# Substitutions in a minibinder against a PadR family regulator

The target was a PadR family transcriptional regulator from Pseudomonadota.

Target sequence: MCAWEAADKAATGGGRGGRIFGHGGLRLVLLQLICDKPSHGYELIKAIEERLHGAYSPSPGVVYPTLTLLEELGHVSVTSEGARKRYGITDEGQVFLAANRVAVDALLARMDEAGPAGGRPPQVIRAIENLRMAVRMRLARAPLNDAQIDAIADALDAAARQIERT

Starting binder sequence: SERQLKLYLKAMYDWANEMVDAKEMGLLSKKDYEEFHRKYKRLKSAIYSGASPEIIEKYFEELKEFVFKARKKIEEKLASQ

Predicted complex (target, then binder):
Amino acid sequence: MCAWEAADKAATGGGRGGRIFGHGGLRLVLLQLICDKPSHGYELIKAIEERLHGAYSPSPGVVYPTLTLLEELGHVSVTSEGARKRYGITDEGQVFLAANRVAVDALLARMDEAGPAGGRPPQVIRAIENLRMAVRMRLARAPLNDAQIDAIADALDAAARQIERT
Amino acid sequence: SERQLKLYLKAMYDWANEMVDAKEMGLLSKKDYEEFHRKYKRLKSAIYSGASPEIIEKYFEELKEFVFKARKKIEEKLASQ
């Protein structure tokens, strides 16, 4: 497995999206939103952000590969609207949603409970996502020597100390 | 390798969909979309013409850096709406 593939899979499977939605939850939420209304990718990103009351906005770098996965699995179909792709649910996608109805409903309920009082600042959340992606992509690209490992660890520790002083 | 090239093409597919949507929504300037498209075409041409792995990787990394910078600008425009 090449470094890019490993980093991409790690970001989609174990990143910040995994903590909010659980493993595979983004795929279920996207599929439900597409079921409700055929959509373009950025409309889905905005719909998720709005449902979370601004507490979290999923990265396009995670959403678009997840949409491609749904297409590859046959859960969504794609129609061209000019140069854009519009995603719609298939019969197989509807069967998959029904098979996962309890999990989907639980995810949606958790999203609805994320209010302004419970939300985290989106600027901080996006910065954390970018940091995690940068680390994962670097680790997956090539082996690190001890000095490089120490430099990455030192940078992260310094950032943590600075955050604690705010 | 053949698998590595398939990974590049898949990333390019996802980025093209992302950038087109952003341009059509007014979130990405026409100038930035044209620069994305120029880098995209250059990389695609290098892959299909069988350029060296070093050239293909260089063009891929440059395209990736551009996409990440463009995505930050897109997020800023979304916040200003």

Every structure here was computed, and each reported effect reflects how a model judged the interface rather than a measurement.

1. The first mutant carried D14→A in the binder's first helix, and it came out far behind the starting design in the prediction. The aspartate had rested against target Y64 and P65 and hydrogen-bonded to T68. Alanine cannot make that side-chain bond, which may have mattered here, but the mutant had no reliable placement to inspect.

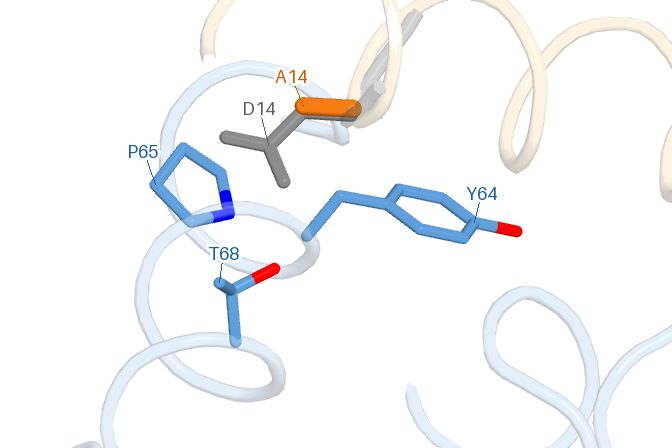
Binder D14→A laid onto the earlier pose, with the old side chain gray, the new one orange, and target Y64, P65 and T68 blue. Here and below, any dashes link polar atoms that lie close in one sampled model; the text counts only contacts that most of the models share.

2. R71→E, in the binder's third helix, had a strongly negative predicted effect. Arginine had lain against target P60. With a shorter side chain of opposite charge, the model could not settle on a binding position, and the starting design remained the incumbent.

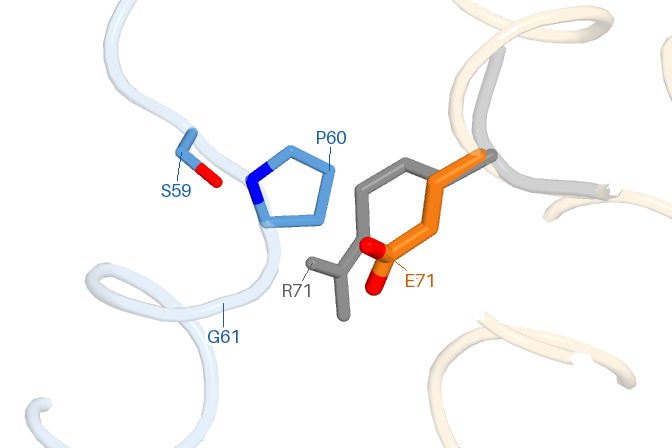
Binder R71→E laid onto the earlier pose beside target S59, P60 and G61.

3. Pairing K10→E with R71→Q put the binder behind in the prediction. K10 lost its salt bridge to target E72, while position 71 traded target P60 for a hydrogen bond to N130. Replacing an attractive charge pair with two acids is a plausible cost, although the substitutions were not separated.

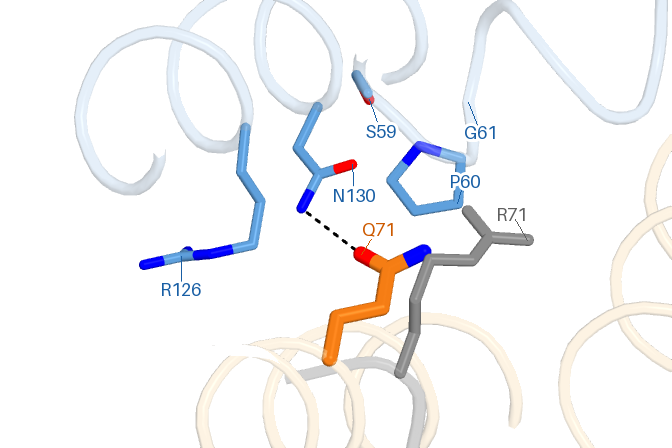
Binder R71→Q with target S59, P60, G61, R126 and N130.

4. The predicted effect of E18→M together with R71→E was positive. In a shifted pose, binder M18 kept the glutamate's contacts with target P60 and Y64 and made a backbone hydrogen bond with Y42. Binder E71 touched target P60 and hydrogen-bonded to S59 and the backbone of G61. Since R71→E alone had fared badly, methionine made the difference in that background, probably because a flexible, nonpolar chain suits those proline and tyrosine rings better than a charge does. Both substitutions entered the new incumbent.

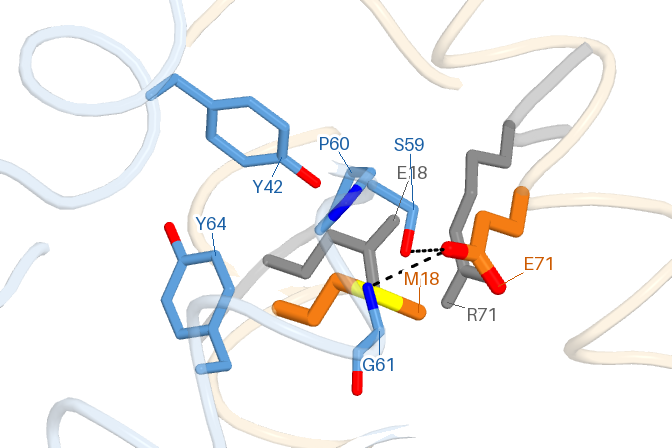
Binder E18→M and R71→E with target Y42, S59, P60, G61 and Y64.

5. With M18→T, the binder fell far behind the incumbent in the prediction. No dependable pose emerged. Threonine is short, polar and branched near the backbone, so it probably could not fill the space that methionine had occupied against target P60 and Y64.

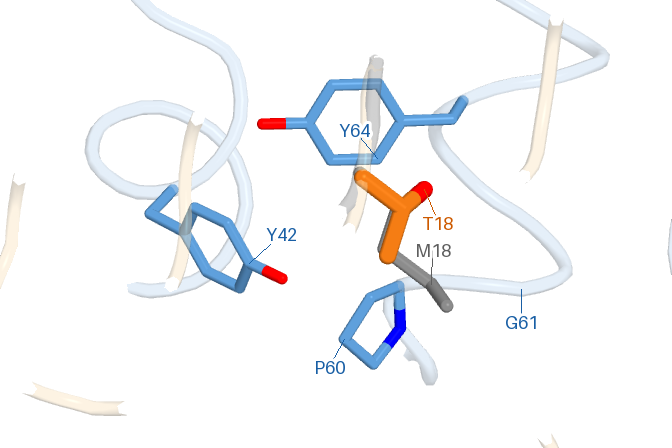
Binder M18→T overlaid on the earlier pose near target Y42, P60, G61 and Y64.

6. A mutant combining M25→S and E71→Q finished about level in the prediction and was not kept. Serine only grazed target Y42 and R84, where methionine had packed, and glutamine retained just the bond to target S59. New contacts from binder S1 and Q4 around target A140 may have offset those losses.

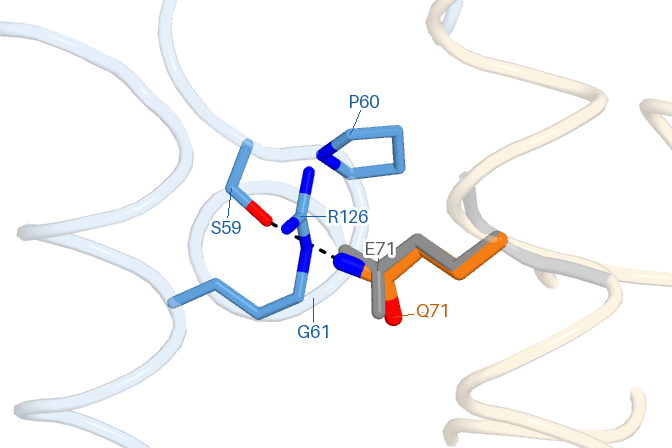
Binder E71→Q near target S59, P60, G61 and R126, with the old binder laid onto the new pose.

7. For M25→D plus E75→L, the predicted effect was large and negative. Binder M25 had leaned on target Y42 and R84, and E75 on target S59 and P60, but the mutant could not be placed with confidence. A charge beside the tyrosine ring may have been costly, though either substitution could have been responsible.

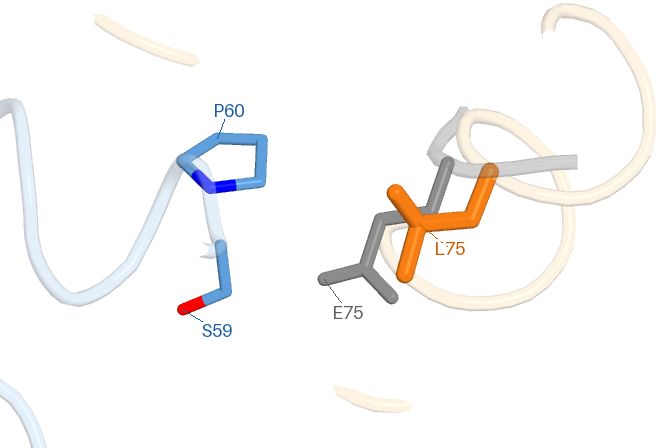
Binder E75→L superimposed on the earlier pose beside target S59 and P60.

8. L27→R, in a binder loop, came out far behind in the prediction. Arginine preserved leucine's contact with target Y42 and added a hydrogen bond to it, but brought a positive charge close to target K46. The pose shifted, and binder M18 lost its backbone bond with Y42. Repulsion and rearrangement probably outweighed the new bond.

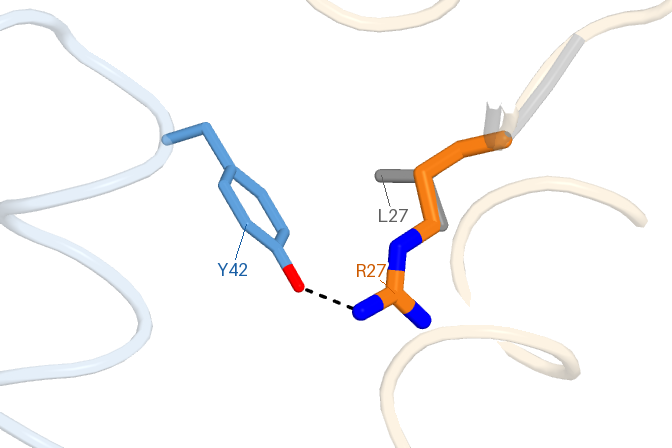
Binder L27→R beside target Y42, with the old binder laid onto the new pose.

9. Together, D14→E and F60→L had an essentially neutral predicted effect, so the incumbent stayed. In a shifted pose, binder E14 touched target P65 and T68 without aspartate's hydrogen bond to T68, suggesting that this bond was dispensable here. Neither residue at binder position 60 made lasting contact with the target.

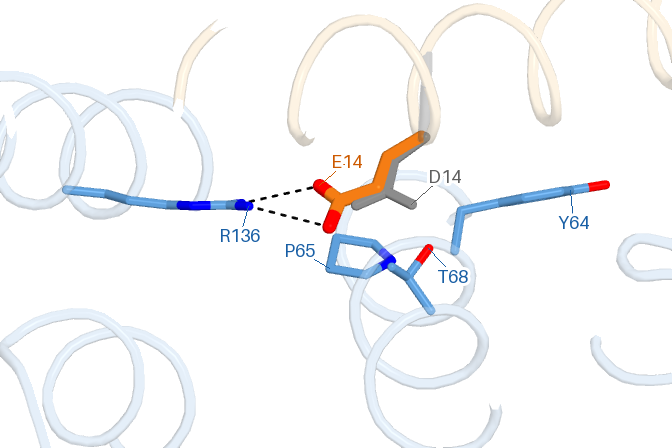
Binder D14→E near target Y64, P65, T68 and R136, with the old binder overlaid on the new pose.

10. Y8→V came out ahead in the prediction and became the incumbent. The tyrosine had lacked a consistent partner, and valine only brushed target W4. Elsewhere, binder Y13 gained a hydrogen bond to target E71, while binder L78 lost a backbone bond with target K46. A smaller nonpolar residue may fit better beside W4, but such light contact does not fully explain the gain.

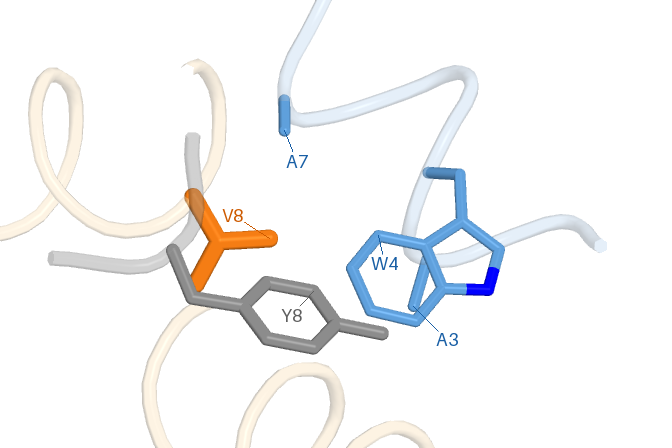
Binder Y8→V with target A3, W4 and A7.

11. The predicted effect of K23→F was strongly negative. The binder's lysine had made no persistent contact with the target, yet replacing it with an aromatic ring left the complex without a trustworthy pose. The contacts do not explain this result.

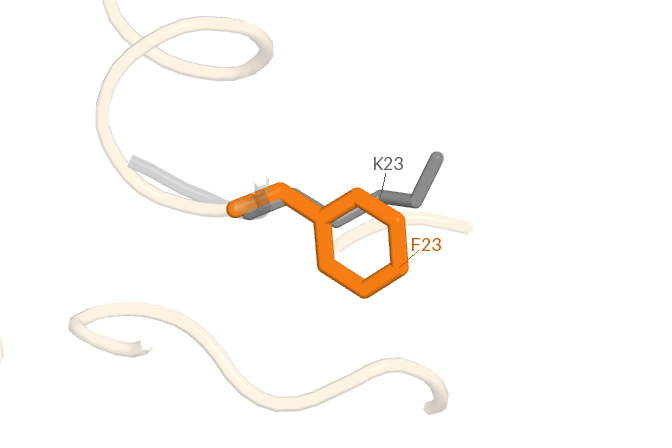
Binder K23→F laid onto the earlier pose, with no target residue near enough to draw.

12. L7→Q left the binder far behind in the prediction. Neither side chain engaged the target consistently, though the bond from binder Y13 to target E71 disappeared and the one between binder L78 and target K46 returned. The polar replacement may have acted indirectly, but the cause is unclear.

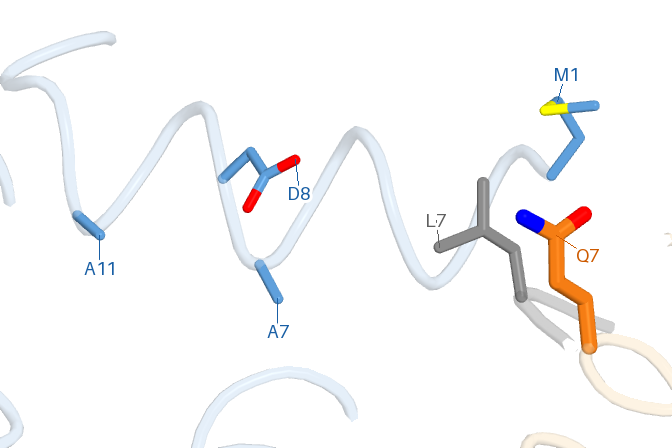
Binder L7→Q with target M1, A7, D8 and A11.

13. Next came M18→R, whose predicted effect was heavily negative. Methionine's packing against target P60 and Y64 gave way to an uncertain placement. Arginine has ample length, so this result, alongside those for threonine and glutamate, suggests that the site favors reach combined with nonpolar character.

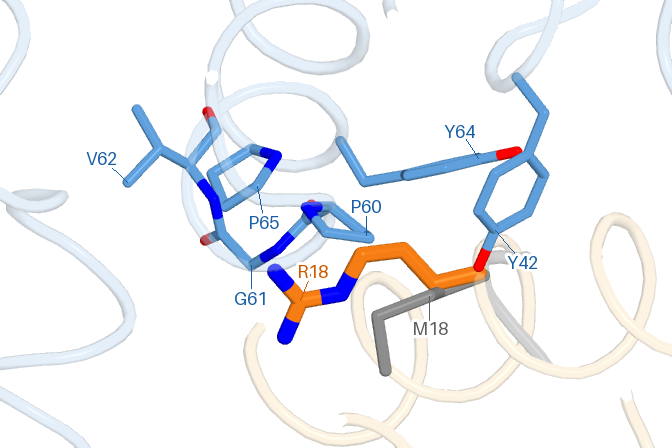
Binder M18→R overlaid on the earlier pose among target Y42, P60, G61, V62, Y64 and P65.

14. Reversing a binder charge with E71→K sent the mutant far behind in the prediction. Glutamate had touched target P60 and hydrogen-bonded to the G61 backbone, whereas lysine yielded no convincing pose. A positive charge may be unwelcome there in this arrangement, although the starting pose had accommodated arginine.

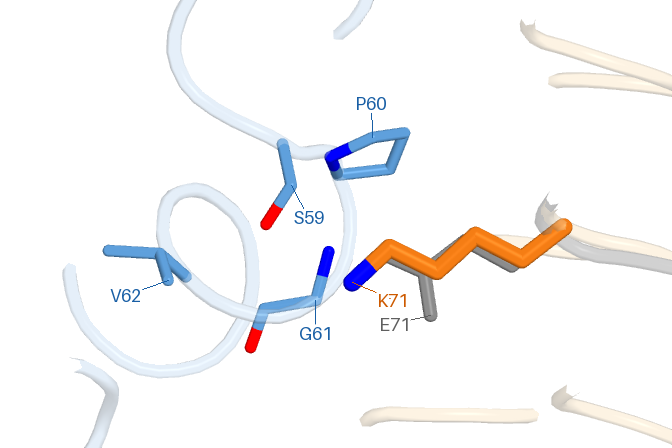
Binder E71→K laid onto the earlier pose near target S59, P60, G61 and V62.

15. At the same position, E71→L made little difference to the prediction and was not carried forward. Leucine kept the contact with target P60 but lost the bond to G61. As the pose shifted, binder E75 hydrogen-bonded to target S59 and binder L78 reached P60, so neighbors may have compensated.

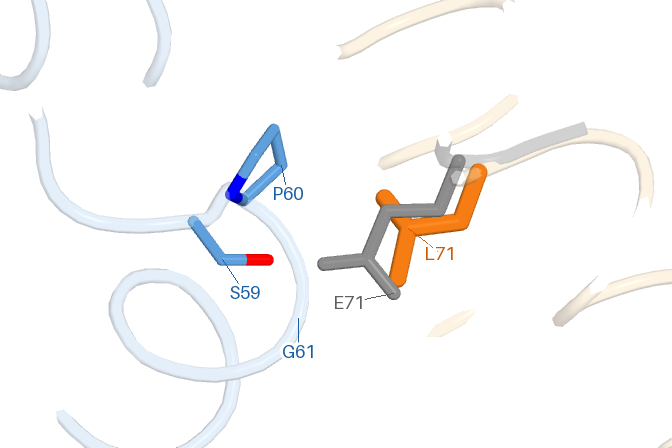
Binder E71→L with target S59, P60 and G61.

16. D14→A, now made on the incumbent carrying V8, M18 and E71, had a positive predicted effect and was kept. Alanine stayed against target P65 while giving up the bond to T68. Binder Y13 and E75 gained packing on target E71 and S59, respectively, and binder N17 lost a hydrogen bond to target K85. The same substitution had badly hurt the starting design. Perhaps the intervening changes secured the pose enough for a small, helix-favoring residue to be worth more than the polar bond.

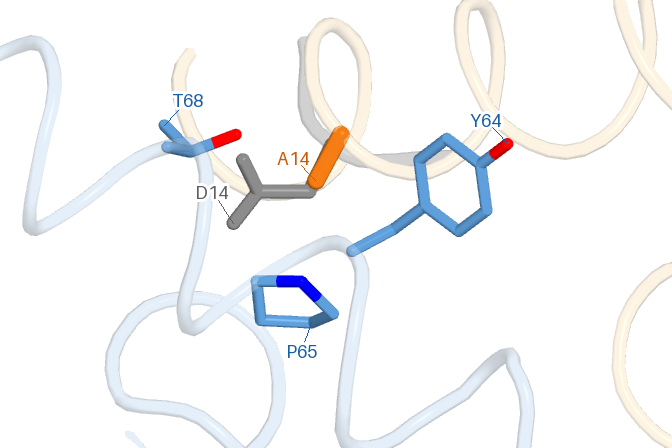
Binder D14→A with target Y64, P65 and T68.

17. E61→L, in the binder's third helix, roughly tied with the incumbent in the prediction and was not adopted. Both side chains rested on target A3, suggesting that this contact did not depend on charge. Binder N17 regained its hydrogen bond to target K85 without a clear benefit.

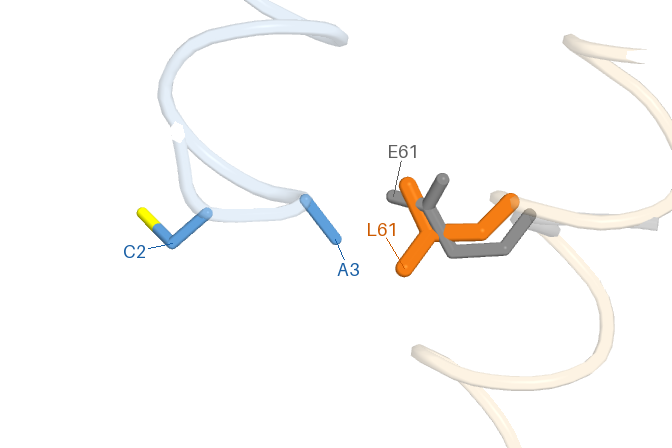
Binder E61→L with target C2 and A3.

The best design overall was mutant 16, which carried Y8→V, D14→A, E18→M and R71→E. It came out far ahead of the start in the prediction, with a confidently modelled interface.

Final binder sequence: SERQLKLVLKAMYAWANMMVDAKEMGLLSKKDYEEFHRKYKRLKSAIYSGASPEIIEKYFEELKEFVFKAEKKIEEKLASQ

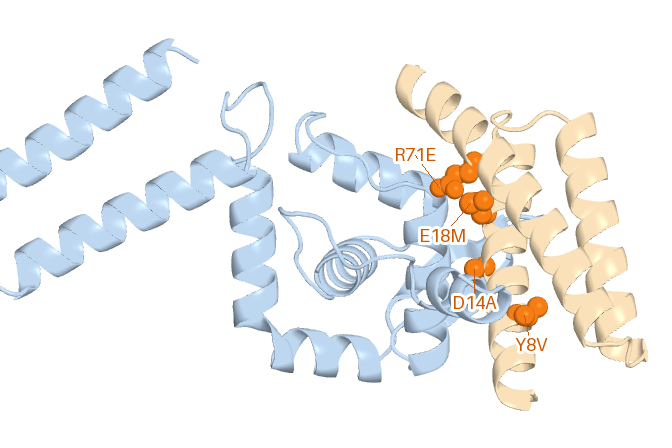
The whole final complex, with the target pale blue, the binder pale orange, and side chains that differ from the start shown as orange spheres.

The predictions favor a binder that covers target Y42, P60 and Y64 with largely nonpolar side chains. Methionine was the best residue tried at binder position 18, while binder A22, M25, L27, I74 and L78 gathered around Y42. Polar contacts completed this face: binder D21 bonded to target Y64 and R84, binder Y13 to target E71, and binder K10 paired with target E72. Of those three, only K10 was varied, and never alone.

Near target W4, A7 and D8, the predictions favor valine over tyrosine at binder position 8 and leucine over glutamine at 7. Alanine at binder position 14 suited target P65, but only in the later background. With M18 present, binder position 71 accepted glutamate, which bonded to target S59 and G61, and uncharged replacements did about as well.

The predictions argue against threonine or arginine at binder position 18, arginine at 27 near target K46, lysine at 71, phenylalanine at 23, and the pairing of D25 with L75. They also favor retesting substitutions once the interface has changed, since two of the four that were kept had been strongly unfavorable alone in the starting design.